# Nanobody mutants against a mycobacterial SnoaL-like domain-containing protein

Target, a SnoaL-like domain-containing protein from Mycobacteriaceae: MLILEGPADGADIVTDVMGRWKAGVDFHRPEQVAALFTEDALFQGLHPDPTRGTAAIIDYYAGQPQDLWAEFALLTCRRYTAGMIVGYLAVDFHAGTRSVTSTHLTVVLVHGSTGWHIAHYHVSLIP

Starting nanobody (both chains are numbered sequentially, with no antibody scheme): QVQLQESGGGLVQAGGSLRLSCAASERTSNIFSVGWFRQAPGREREFLAQIFPSDGETYYAESVKDRTTISRDNAKNTVYLEMNNLNADDTGIYFCAAPLWSTTASYSGKMYWGQGTQVTVSS

Folding the sequences together gives this model.
Amino acid sequence: MLILEGPADGADIVTDVMGRWKAGVDFHRPEQVAALFTEDALFQGLHPDPTRGTAAIIDYYAGQPQDLWAEFALLTCRRYTAGMIVGYLAVDFHAGTRSVTSTHLTVVLVHGSTGWHIAHYHVSLIP
Amino acid sequence: QVQLQESGGGLVQAGGSLRLSCAASERTSNIFSVGWFRQAPGREREFLAQIFPSDGETYYAESVKDRTTISRDNAKNTVYLEMNNLNADDTGIYFCAAPLWSTTASYSGKMYWGQGTQVTVSS
């Protein structure tokens, strides 16, 4: 029997996690970003090969320009269980003022003992 | 549009302390984090400390964590940076910054920077 909790709006949860993700990205804090993920998270950045686990996520964000910053808009989200929310976002990644990369991002959030974490992250380019 | 203003800089004796303030021009529920950075002449901007005003969680750069405290006063919409035992290497322009998400914009906001406050440490 699945017990459905009546938590706050799933949009608020996604926005809080993604706001903390943005803070880590904008301040160039790769370990802080990775701490938002589950230990075995599946991660697909803008490279063709997905990765698993927080060590790869740290390396990915450590490799970004120091002046990288992100802005996002929550497009929609869906709560599938009391402990699982899927968020769909538009994300613009800025390399300082030099370029903007527009993407769509899907995140799967799971609720664990220490709160909500990203278990799956997949970003795709908007041509 | 949130504007950030630093204050509290100036001339400080070596071994002394600084207390800087970062005030937002108006309250906004979309401030997720406030950070402090500094830039010494000829060097890149350096992260010092960060706070999440909603729950008070903090992060510090390892190089300064033993003598630095970041704190908040949400009623005044202000974040403070205290640093003790200053030396000449602490001379520079100190900036506060906030990666904001505004409920009045179509997208999350960009990083907002204050104009900076000069700190000069004399021996």

All structures and binding changes described here are computed predictions, not laboratory measurements.

## 1. A97L+W101M

Mutant A97L+W101M has diminished predicted binding relative to the starting nanobody, which remains the working design. Both swaps lie in CDR3. L97 packs against target F27, which alanine only grazes, and M101 keeps the tryptophan's contacts with target T15 and F72 while adding G19. Nearby, binder M111 trades target F27 for W69. The larger leucine may displace its neighbor, or methionine may replace the broad indole ring poorly; the pair does not separate these possibilities.

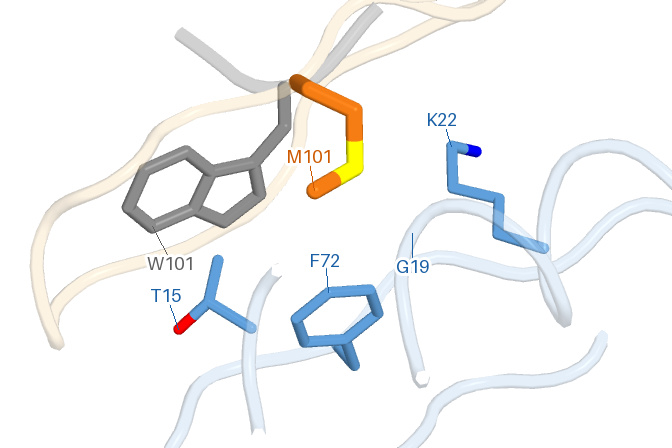
W101M beside target T15, G19, K22 and F72, with the old side chain in gray, the new one in orange and target residues in blue. Dashes in these pictures mark polar contacts in a single prediction; the discussion ignores those that don't recur across predictions.

## 2. M111I

M111I is predicted to be strongly affinity-enhancing and becomes the working design. This CDR3 position retains its packing against target D26 and F27 and now also reaches W69. Binder A97 closes on target F27 and binder T103 meets target D12 and T15, while binder F32 leaves target G19. Isoleucine is less flexible than methionine, and its branched shape plausibly fits well between the target's helix and the strand carrying W69.

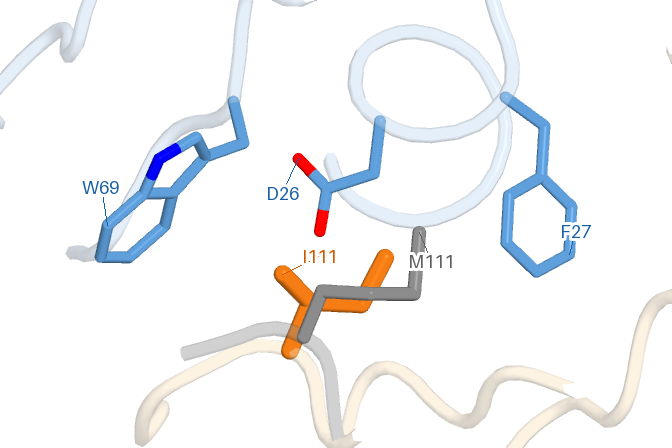
M111I with target D26, F27 and W69.

## 3. P99R

In the working design, P99R appears highly unfavorable to predicted binding and is dropped. The CDR3 proline lies against target K22, A23, D26 and F27, whereas the arginine mutant cannot be placed reliably on the target. Although target D26 offers an opposite charge, a long cationic side chain probably suits neither the nonpolar A23 and F27 nor the neighboring K22.

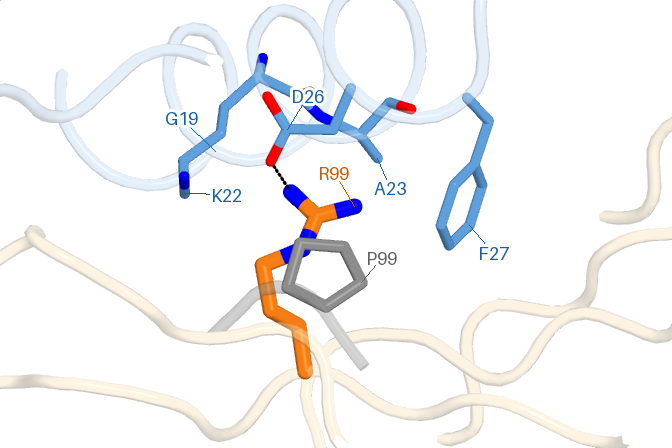
P99R with target G19, K22, A23, D26 and F27.

## 4. W101Y+Y107N

W101Y+Y107N is flagged by the prediction as probably binding more loosely than the working design and is not kept. In CDR3, W101 covers target T15, G19 and R20; tyrosine keeps T15 and turns to F72. Y107 packs against target A73, while asparagine only brushes F72 and A73. Binder T103 also loses target D12, T15 and D16, although binder F32 gains G19 and R20. Both swaps shrink an aromatic side chain, so reduced surface coverage is a plausible cause.

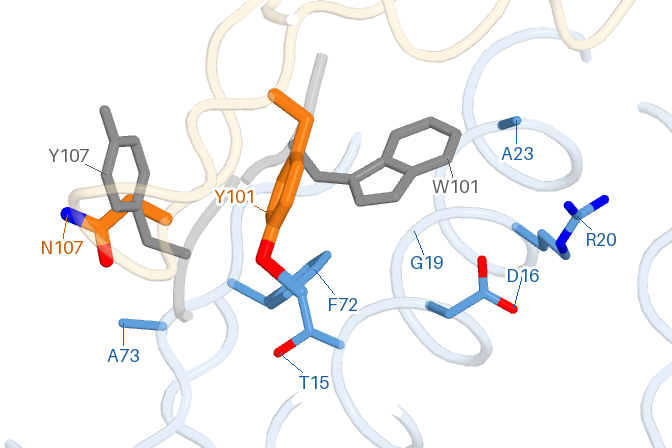
W101Y+Y107N with target T15, D16, G19, R20, A23, F72 and A73.

## 5. G35S

G35S severely hurts predicted binding, and the working design keeps its glycine. This CDR1 residue makes only marginal contact with target F27, yet with serine the model finds no dependable binding arrangement. The absence of a side chain may leave room for the target's ring or for the binder residues around it.

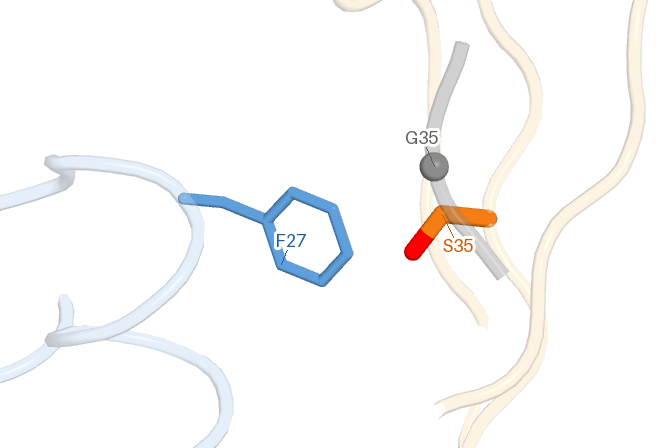
G35S with target F27.

## 6. E57W

The predicted binding outlook for E57W is strongly negative, and the swap is discarded. E57, in CDR2, forms a salt bridge with target R20, and the tryptophan mutant yields no trustworthy complex. An indole can stack against arginine, but here it apparently cannot replace the charge pairing, and its bulk may add to the cost.

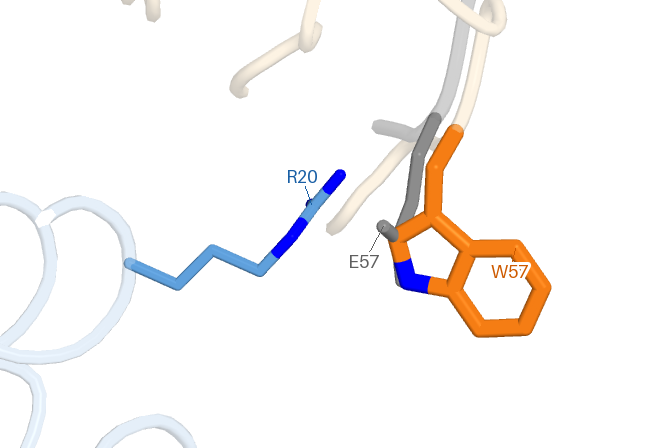
E57W with target R20.

## 7. S54R

Mutant S54R shows diminished predicted binding and is set aside. The CDR2 serine sits at the edge of target R20, while arginine makes no persistent contact with the target. Binder T103 also loses target D12. A positive charge beside target R20 may repel it or compete for the binder's acidic D55 and E57.

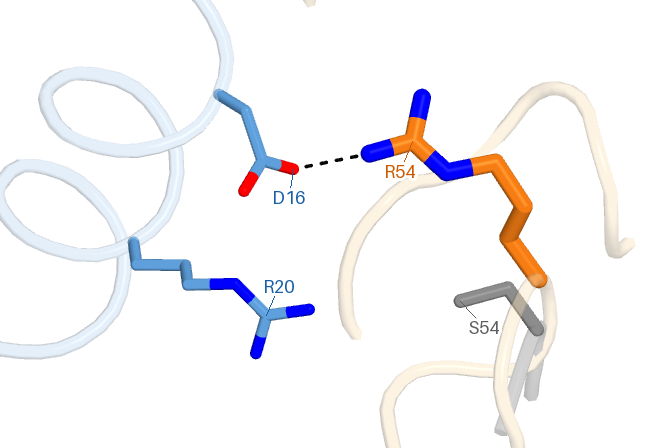
S54R with target D16 and R20.

## 8. L100K

L100K is predicted to be strongly affinity-reducing, leaving the working design unchanged. This CDR3 leucine has only glancing contact with target K22, but the lysine mutant has no well-defined bound position. So slight a contact explains little. Repulsion from target K22 is possible, as is a loss of hydrophobic support within the loop.

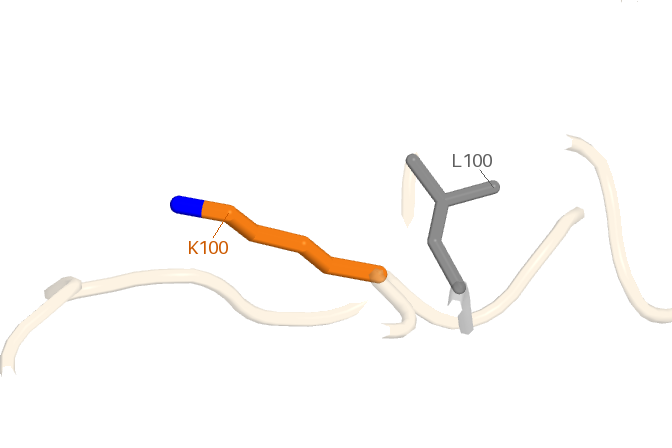
L100K, with no target residue near enough to be drawn.

## 9. A97Y+Y107E

Placed in the working design, A97Y+Y107E seems very unfavorable to predicted binding and is not retained. Binder A97 packs against target F27 and binder Y107 against target A73; with both CDR3 residues replaced, no reliable complex emerges. Tyrosine may overfill the space beside target F27, while glutamate puts a charge where a ring meets a nonpolar side chain. Either could account for the result.

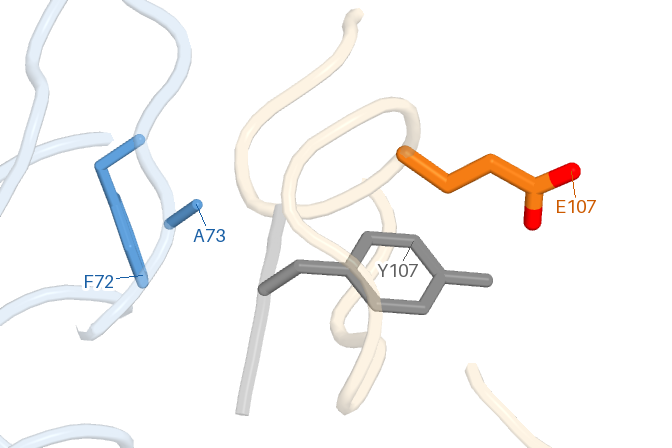
Y107E with target F72 and A73, the mutant being laid onto the earlier design's pose.

## 10. I111Y

The prediction flags I111Y as probably a much looser binder than the working design, so isoleucine stays. I111 fits against target D26, F27 and W69, and the tyrosine mutant does not dock convincingly. A flat ring with a hydroxyl tip may match this site less well than a branched aliphatic group, although the contacts do not establish why.

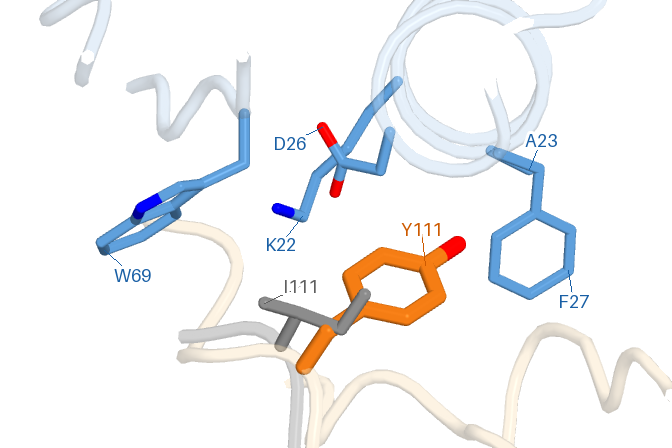
I111Y with target K22, A23, D26, F27 and W69.

## 11. A105S+G109M

A105S+G109M greatly hurts predicted binding and is not carried forward. Both positions are in CDR3, where A105 has no lasting target contact and the backbone of G109 hydrogen-bonds to target K22. The mutant's placement is too uncertain for new contacts to be read. The swaps may together alter the loop's conformation, but neither can be blamed individually.

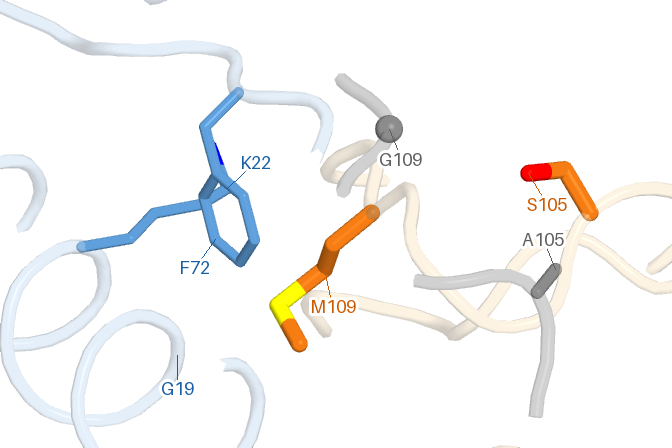
A105S+G109M with target G19, K22 and F72.

## 12. V34A

For V34A, the predicted binding outlook is sharply negative, and valine is retained. Either residue at this CDR1 position only skims target F27, so the changes lie elsewhere. Binder F32 gains target D16, G19 and R20, while binder P99 loses target A23 and binder T103 loses D12 and T15. The valine may help position the neighboring loops in this particular design.

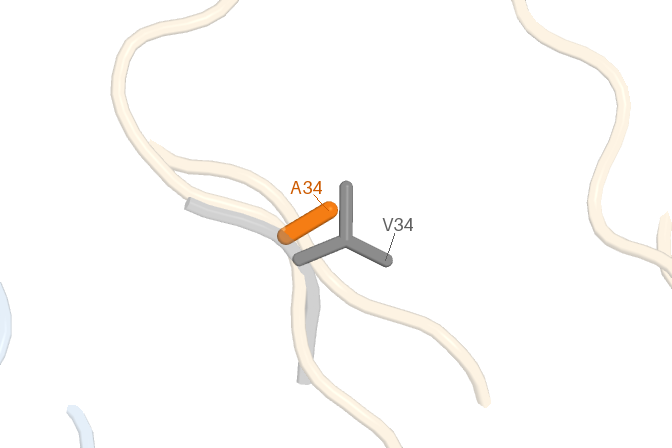
V34A, with no target residue close enough to be shown.

## 13. A97V+G109M

Mutant A97V+G109M has enhanced predicted binding and becomes the working design. V97 maintains the packing against target F27 with a somewhat larger nonpolar group. M109 gives up the glycine's hydrogen bond to target K22, but packs against G19, K22 and F72 and forms a backbone-to-backbone hydrogen bond with F72. Binder F32 gains target G19 and R20, and framework E44 reaches target Q66. Binder P99, W101 and T103 lose target K22, G19 and D12, respectively.

Methionine plausibly fills space between the target's helix and strand. However, G109M also occurs in mutant 11, which fares far worse, so its effect may depend on the accompanying swap, and the gain belongs to the pair.

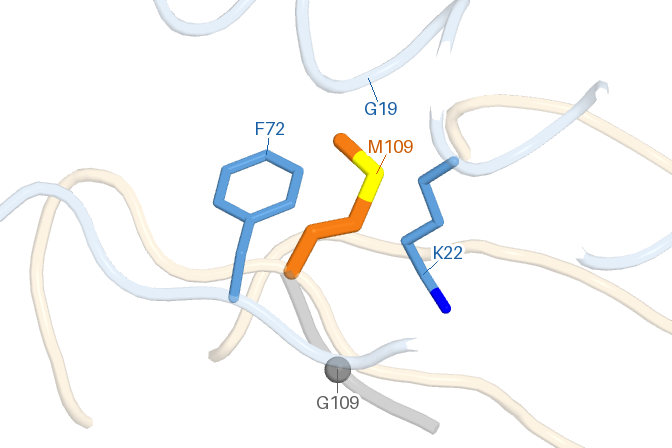
G109M with target G19, K22 and F72.

## 14. I111V

I111V is annotated as strongly affinity-reducing in the prediction and is dropped. In the current working design, binder I111 packs against target D26 and W69; with valine, the model cannot settle on a bound arrangement. Valine keeps the branching but is shorter by one carbon, which suggests that the site requires isoleucine's reach as well as its nonpolar character.

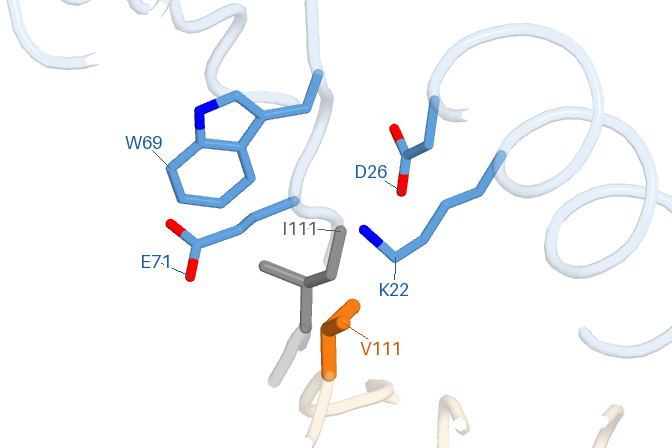
I111V with target K22, D26, W69 and E71.

## 15. G35F+Y107F

G35F+Y107F appears highly unfavorable to predicted binding, and neither swap enters the working design. Binder G35 is still just within reach of target F27. Binder Y107 now packs against target A11, D12, T15 and L74, hydrogen-bonds to D12 and pairs with the backbone of L74. The mutant gives no credible complex. Removing the tyrosine hydroxyl may matter, but since even serine is poorly tolerated at binder position 35, a phenyl ring there could be sufficient explanation.

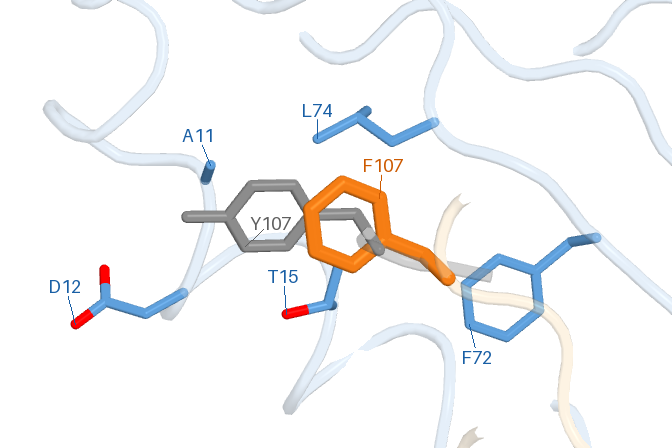
Y107F with target A11, D12, T15, F72 and L74.

## 16. P99I+I111W

P99I+I111W is flagged as probably looser in predicted binding than the working design and is not adopted. Binder P99 contacts target A23 and F27, whereas I99 keeps only A23. W111 replaces the isoleucine's packing on target D26 and W69 with packing on A23 and F27 and a hydrogen bond to D26. Binder S54 gains a hydrogen bond to target R20, but binder Y107 loses its bond to D12, and binder E44 and W101 leave target Q66 and T15. The indole seems to find room by moving toward the helix, at the expense of target W69.

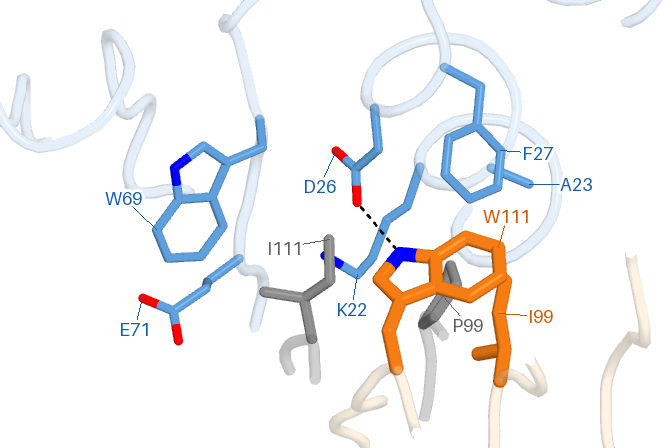
P99I+I111W with target K22, A23, D26, F27, W69 and E71.

## 17. P99I

On its own, P99I helps predicted binding and becomes the working design. I99 preserves the proline's contacts with target A23 and F27 and adds K22. The gain comes although binder E44 leaves target Q66 and binder Y107 loses both its packing and its hydrogen bond with target D12. Unlike arginine, isoleucine probably extends the nonpolar cover of this helix without burying a charge. The comparison also identifies I111W as the unfavorable swap in mutant 16.

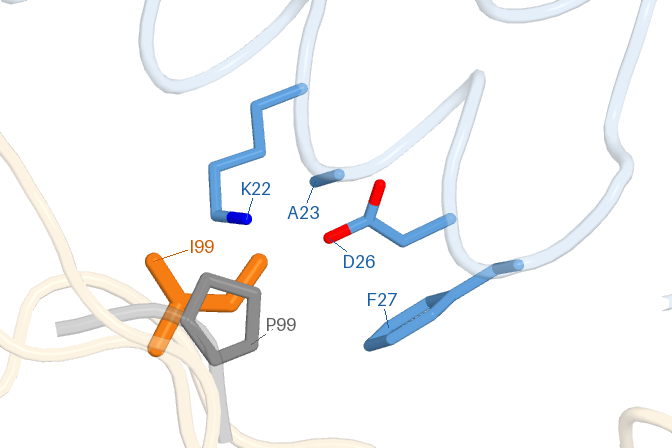
P99I with target K22, A23, D26 and F27.

## 18. V34A+S108A

The predicted binding outlook for V34A+S108A is neutral, and the working design stands. Binder position 34 has no sustained target contact with either residue. In CDR3, S108 packs against target A73, while alanine only brushes F72. Binder Y60 loses a backbone hydrogen bond to target R29, and binder I99 leaves target F27. The contacts do not explain why V34A is tolerated here but costly in mutant 12; the intervening swaps or S108A may compensate.

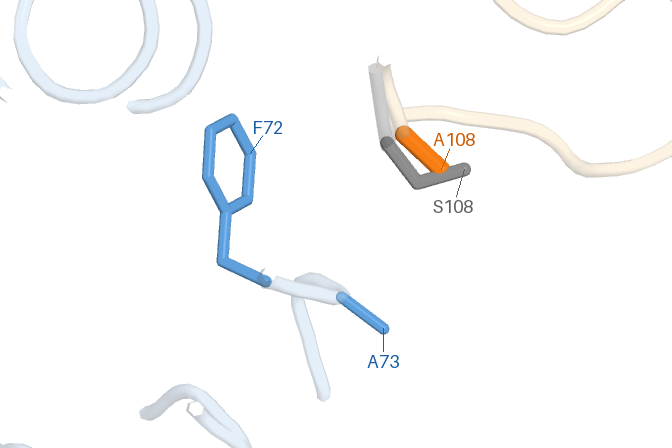
S108A with target F72 and A73.

## Final design and what the target favors

The best design overall carries A97V+P99I+G109M+M111I, all in CDR3. It has a confidently modeled interface and far better predicted binding than the starting nanobody.

Final sequence: QVQLQESGGGLVQAGGSLRLSCAASERTSNIFSVGWFRQAPGREREFLAQIFPSDGETYYAESVKDRTTISRDNAKNTVYLEMNNLNADDTGIYFCVAILWSTTASYSMKIYWGQGTQVTVSS

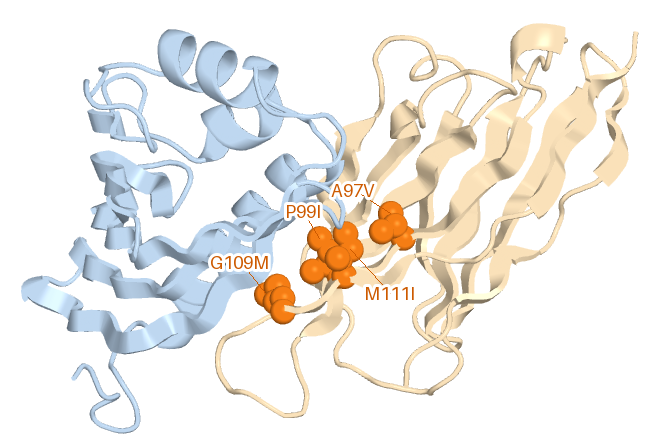
The final complex, with the target in pale blue, the binder in pale orange and side chains that differ from the start as orange spheres.

The predictions favor close nonpolar packing along the target helix from G19 to F27. Target F27 is surrounded by binder F37, F47, Q50, V97 and I99, with glycine preferred nearby at binder position 35. Isoleucine is the best residue tried at binder positions 99 and 111, the latter spanning target D26 and W69. Binder M109 links the helix to target F72, although its benefit is seen only together with V97.

Around this core, the predictions favor acidic CDR2 residues facing target R20, which forms salt bridges with binder D55 and E57 and packs against binder F32 and F52. Binder K110 pairs with target E71, and binder Q50 hydrogen-bonds to target Q32. Binder W101 covers target T15, and binder Y107 lies against A11, T15 and L74. Both aromatics seem worth keeping, though they are only replaced in paired swaps.

The predictions disfavor positive charge at binder positions 54, 99 and 100, tryptophan in place of E57, and added bulk at position 35. At position 111, both the shorter valine and the aromatic tyrosine and tryptophan fare worse than isoleucine. Even lightly contacting binder residues such as V34 and L100 call for caution, as changing them can carry a large predicted cost.